Minibinder mutants against a Pacificibacter YCII-related domain protein

An arginine in a loop of the target, a YCII-related domain protein from Pacificibacter, marked one side of the binding site, offering both a positive charge and a long stem to pack against. Beside it lay a proline, a valine and a tyrosine, and beyond them a helical stretch of mixed nonpolar and acidic residues.

Target sequence: MSIIPADQNLFYVDIEYKVALDQVAPYLEAHLAFVDEGYARGFFLASGPKVPRSGGSILATAPERGLLEEFLARDPFVTHGLITLILTEFTPRRTVAGL

Starting minibinder, 80 residues: MKSYKAKLRTKSGKLNRFEGIIIVRKNGEPILGAMNMVKNDGYYEIDIVAKADLTKEEVAKLFLEEAKKIDPTAESVEVE

The two are predicted to dock like this:
């Protein structure tokens, strides 16, 4: 069984902070809960801060782009204007075994 | 709230597999948050935001205590 469903694309979510981190801090708990939901719903496969530390990255999968976009729009970092977000979609025609 | 940059050293090097956000609470209230933890050669770089009445020394101590709950080999935190 593949970790990525056979009929689903992959998405790279590229995030950059727009504001100083002391303006981000009030939303950290709500953002963490949002990220937990992303994993629980099966959207998120991996995530973490970028190197260099200008923002974050999420590797995701979804049945349709629109479903993922709708979910991502609920991120407190998005709703409060703290980040820019670029979503890149690709079809995983080849993967390492087990994905 | 005040922002700090910090370096965390551990012997294991295994902290790169936790959630990447640490929140320290006092009486249910968040007093310190750490985020953007990334691995470098021999240490982790971290951004910390903490209540303004905490000194750099208190910030380092609180974060190290929390880091040790995740990785007991955490040795030191240097706050810049």

All structures and binding outcomes here were computed, and none came from an experiment. Each mutant was compared with its parent, the best design at that point. Target residues are labelled as such, and all others belong to the binder.

1. I23->S/N36->L/V38->E changed three contact residues: I23 lay against target E29, N36 hydrogen-bonded to target Y17 and touched target R53, and V38 rested on target P49, V51 and R53. The bottom line was poorer predicted binding, and the parent stayed. The mutant could not be placed reliably. A lost hydrogen bond or a charge on a nonpolar patch may have hurt, but the effects were not separated.

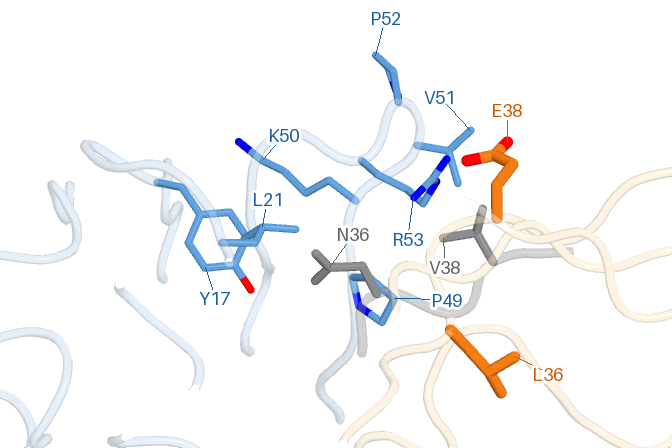
N36->L/V38->E laid onto the parent's pose, with old side chains gray, new ones orange, and target residues, including Y17, P49, V51 and R53, blue. Throughout, dashed lines are the polar contacts of just the one model drawn; only those that persist from model to model count as bonds in the text.

2. I23->V/E45->L shortened the side chain touching target E29 and replaced a glutamate salt-bridged to target R53. The pair left the binder's predicted hold tighter, and this mutant became the parent. V23 made no consistent contact, L45 lay against target R53, and K5 now sat near that like charge. These contacts did not explain the gain.

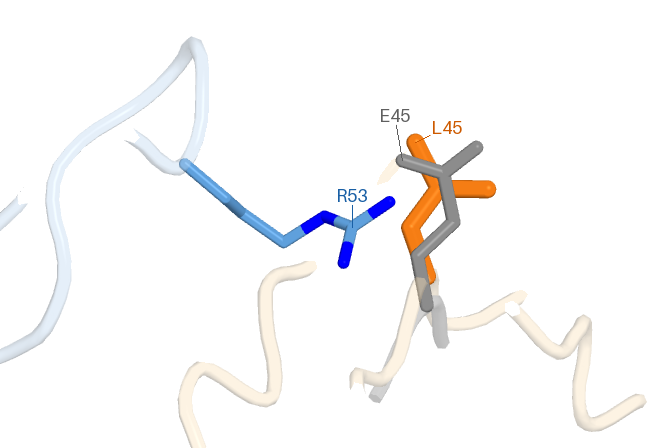
E45->L beside target R53.

3. M37->V/L45->Y altered a loop methionine that grazed target P49 and the leucine on target R53. What it produced was much weaker predicted binding, with no dependable pose. An aromatic ring may have fitted badly beside the arginine, although the branched valine could also have strained the loop.

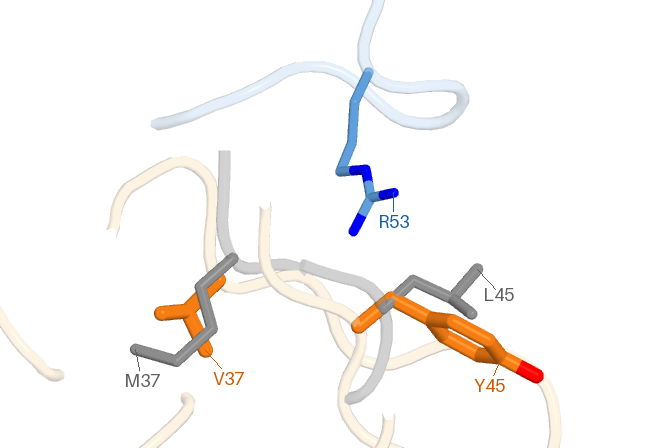
M37->V/L45->Y, shown with target R53.

4. N36->S/V38->E replaced the hydrogen-bond partner of target Y17 and the valine seated on target P49, V51 and R53. The bottom line was far poorer predicted binding. No convincing complex emerged. Serine was perhaps too short to reach the tyrosine, and glutamate too polar for the valine's seat; either could have accounted for the loss.

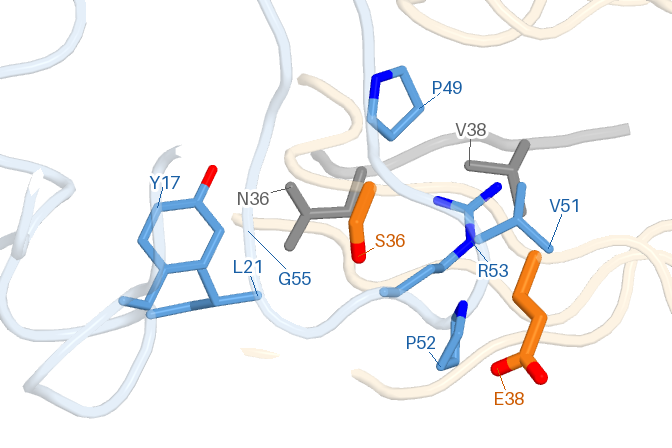
N36->S/V38->E near target Y17, P49, V51 and R53.

5. M35->L/M37->F/V49->H mainly involved residues facing the helical stretch. M35 had touched target Y17, L21 and V24, V49 had covered target L21, D22 and A25, and M37 had brushed target P49. The mutations left the modelled hold far looser, and the binder's placement was uncertain. Branched leucine and the larger, more polar histidine may have spoiled a close fit, though no single mutation could be blamed.

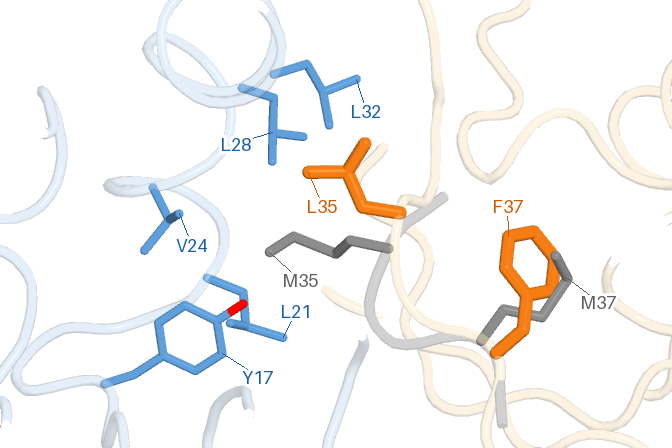
M35->L/M37->F laid onto the parent's pose, with target Y17, L21, V24, L28 and L32.

6. E19->Q/L45->F neutralized a loop residue in faint contact with target L32 and exchanged the leucine on target R53 for a ring. What this produced was weaker computed binding, without a trustworthy pose. Together with mutant 3, it suggested that position 45 disfavored aromatics, although both mutants carried a second change.

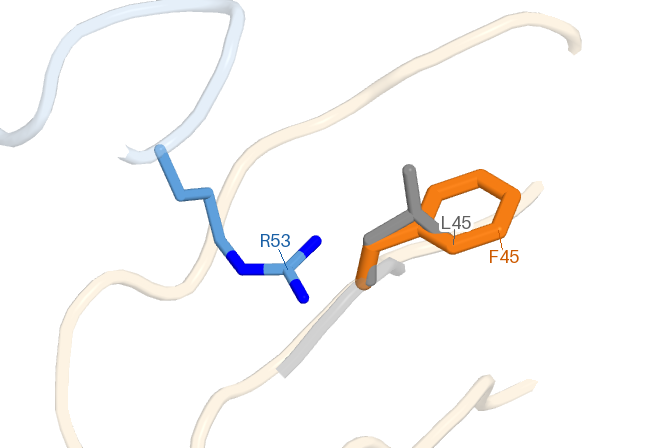
L45->F beside target R53.

7. I21->Y/G33->Y/L45->E enlarged a loop residue lying on target L28, E29 and L32, added a side chain where glycine had no stable contact, and returned glutamate to the position touching target R53. The bottom line was improved predicted binding, and all three were carried forward. Y21 kept the old contacts and added a hydrogen bond to target E29, Y33 covered target A25 and L28, and E45 lay along target R53. M35 lost touch with target Y17 and L21. Broader coverage of the helix by the two rings was a plausible cause, but no mutation was tested alone.

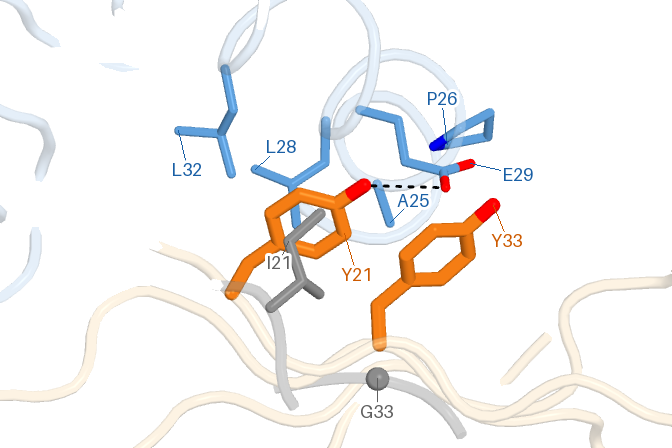
I21->Y/G33->Y with target A25, L28, E29 and L32.

8. M1->Y/D47->M changed the first residue, which skimmed target D22, and a strand aspartate that touched target L21 and formed a salt bridge with target R53. The pair left the predicted hold much looser. No reliable pose was found. Removal of the aspartate seemed the likelier cause, since M1 had little contact to lose.

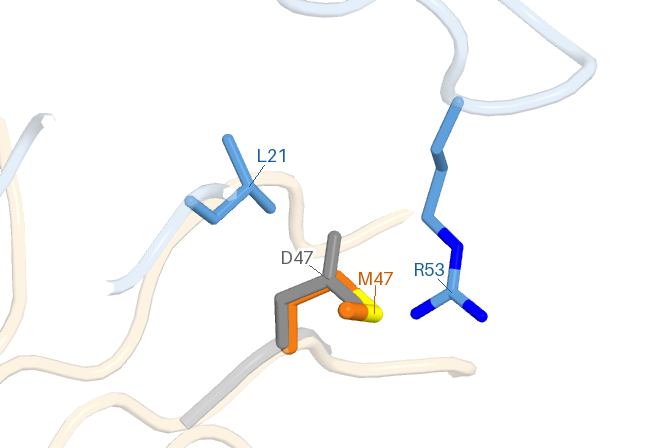
D47->M with target L21 and R53.

9. Y21->A/M35->V/M37->F removed the ring lying on target L28, E29 and L32, shortened the methionine on target A25 and L28, and enlarged the one grazing target P49. What resulted was weaker predicted binding. A21 and V35 reached only target L28, the hydrogen bond to target E29 was gone, and F37 stayed marginal. N36 shifted its packing from target Y17 to target P49, and E45 no longer lay along target R53. Thinner coverage of the helix probably contributed.

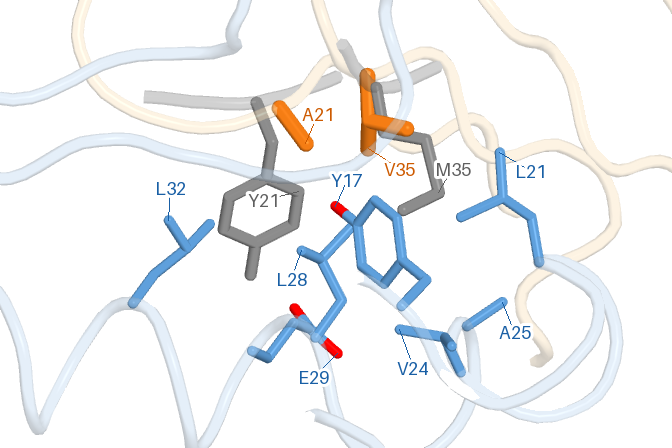
Y21->A/M35->V with target residues including A25, L28, E29 and L32.

10. D47->E lengthened by one methylene the acid that touched target L21 and paired with target R53. The bottom line was far poorer predicted binding, with no well-defined complex. Because the charge was unchanged, the position probably depended on aspartate's short reach and the exact placement of its carboxylate.

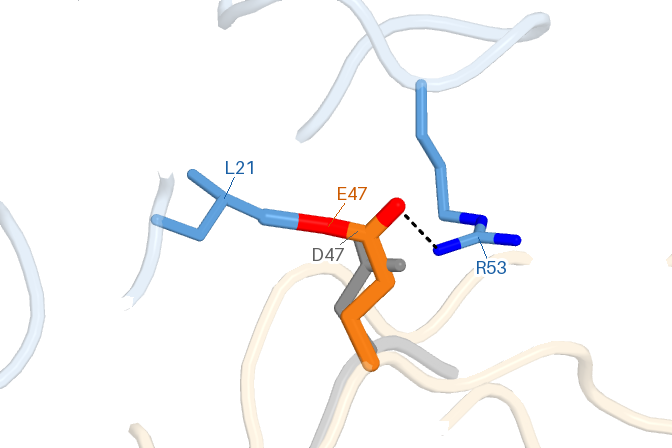
D47->E with target L21 and R53.

11. N40->I put a nonpolar side chain at a strand position that had no lasting contact with the target. It left the computed hold tighter and was kept in the new parent. I40 only brushed target V51, which hardly explained the gain. Isoleucine may have extended the nonpolar surface next to V38 or steadied the strand, as beta-branched residues often do.

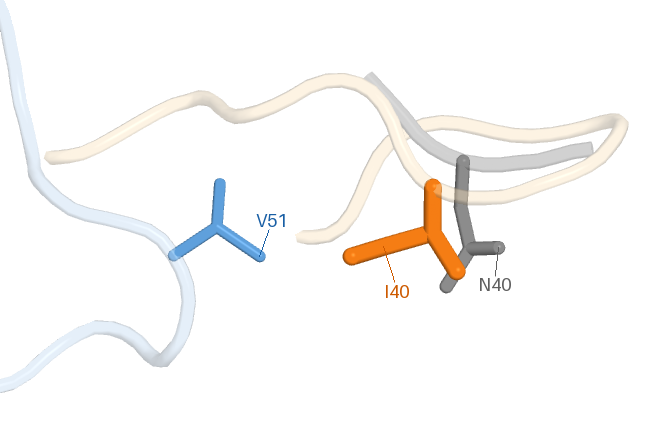
N40->I near target V51.

12. S3->T/I46->A changed two peripheral strand residues, S3 in light contact with target L21 and D22, and I46 with target R53. What they produced was tighter predicted binding, and both passed into the parent. T3 grazed target D22, and A46 still grazed target R53. M35 traded target A25 for target V24, while target E29 lost its contact with V23 and its salt bridge with R25. No clear reason for the improvement emerged from these shifts.

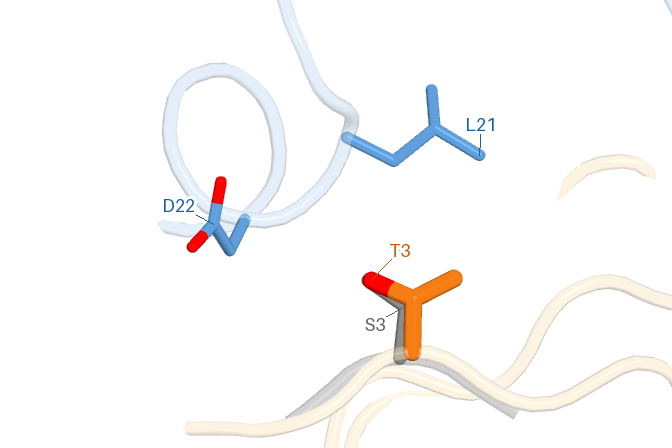
S3->T near target L21 and D22.

13. E45->Y replaced a glutamate that, in this parent, both lay along target R53 and formed a salt bridge with it. The bottom line was poorer modelled binding. Y45 scarcely reached the arginine. R25 regained its bridge to target E29, I40 settled against target V51, and K5 no longer sat close to target R53, but these changes apparently did not compensate. Since uncharged leucine had been tolerated here, the ring's poor fit may have mattered more than the lost charge.

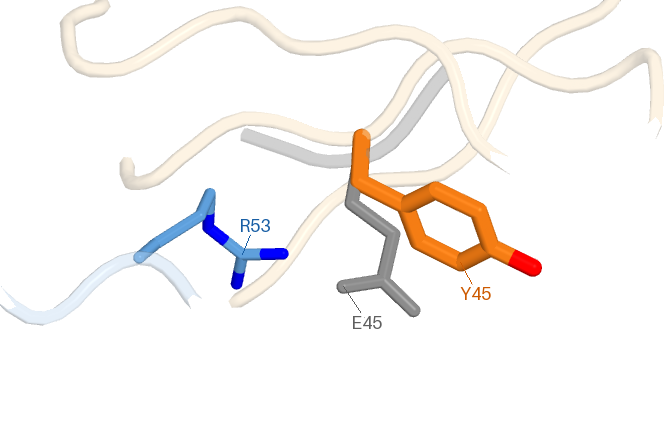
E45->Y beside target R53.

14. M1->R/Y21->F/M37->G changed the methionines skimming target D22 and P49 and took the hydroxyl off the ring on target L28, E29 and L32. The set left the expected hold far looser, and the binder could not be positioned with confidence. Glycine may have loosened the loop between N36 and V38, or the hydroxyl may have mattered, but the cause remained unresolved.

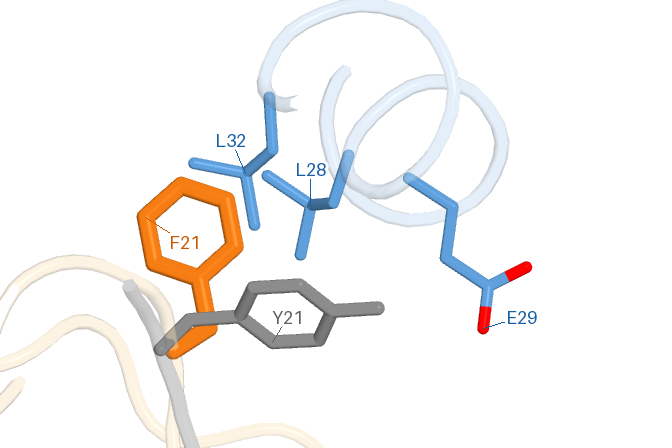
Y21->F with target L28, E29 and L32.

15. V38->Q put a longer, polar side chain in place of the valine on target P49, V51 and R53. What it produced was much weaker predicted binding. Q38 still touched target P49 and R53 and hydrogen-bonded to the backbone of target K50, but lost target V51. Packing also lapsed between M35 and target V24 and between E45 and target R53. In line with both V38->E mutants, this spot seemed to need a compact nonpolar group more than a hydrogen bond.

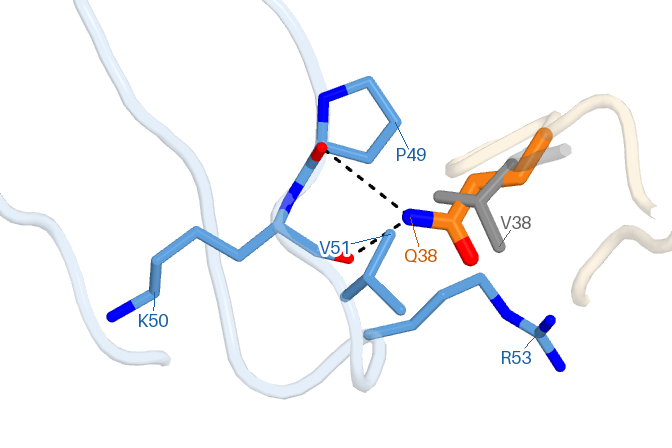
V38->Q with target P49, K50, V51 and R53.

16. D47->W swapped the aspartate touching target L21 and bridging to target R53 for a large aromatic. The bottom line was far poorer predicted binding, and the parent stayed. W47 lay against both residues and hydrogen-bonded to the arginine's backbone, while N36 gained contact with target P49 and a hydrogen bond to the backbone of target G55. The added contacts apparently could not replace a well-placed salt bridge.

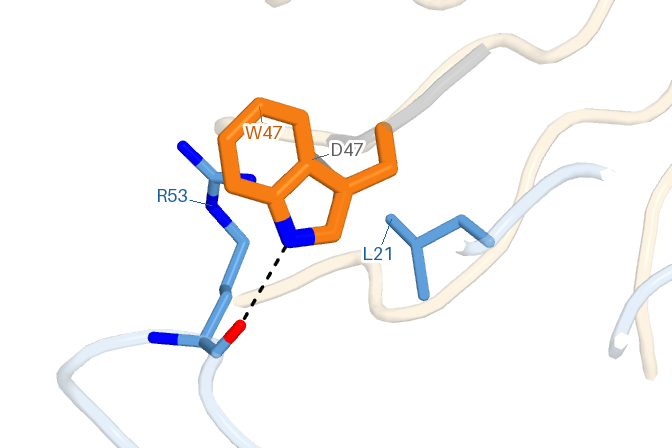
D47->W with target L21 and R53.

The best design overall was mutant 12, which differed from the start by S3->T/I21->Y/I23->V/G33->Y/N40->I/I46->A. It was predicted to bind far better than the start, and its interface was modelled with confidence.

Final sequence: MKTYKAKLRTKSGKLNRFEGYIVVRKNGEPILYAMNMVKIDGYYEADIVAKADLTKEEVAKLFLEEAKKIDPTAESVEVE

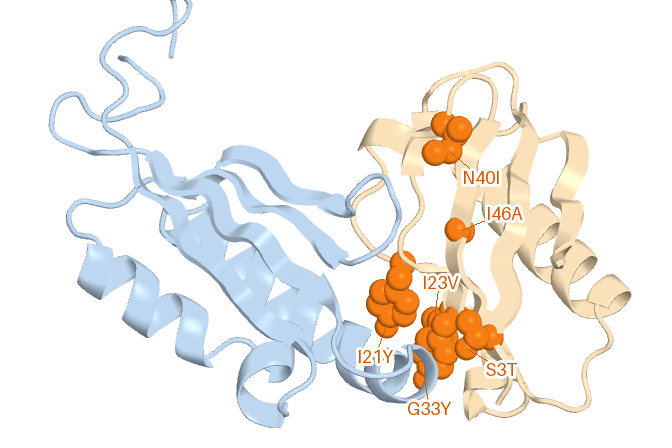
The whole final complex, with the target pale blue, the binder pale orange, and side chains that differ from the start as orange spheres.

Around target R53, the predictions favored a precise fit. The clearest preferences, each backed by a single mutation, were aspartate at binder position 47 for the salt bridge and a compact nonpolar valine at 38 against target P49 and V51. Position 45 accepted glutamate or leucine. N36 supplied the hydrogen bond to target Y17, though it was only ever changed together with V38.

Along the target helix, the predictions favored broad coverage: tyrosines at binder positions 21 and 33 around target L28, flexible methionine at 35 and small valine at 49, all on evidence from combined mutations. At the rim they favored isoleucine at 40, and T3 together with A46. They argued against longer side chains at 47, even an acidic one, long polar residues at 38 and aromatic rings at 45, and, less certainly, against replacing M37 or trimming the side chains that covered the helix.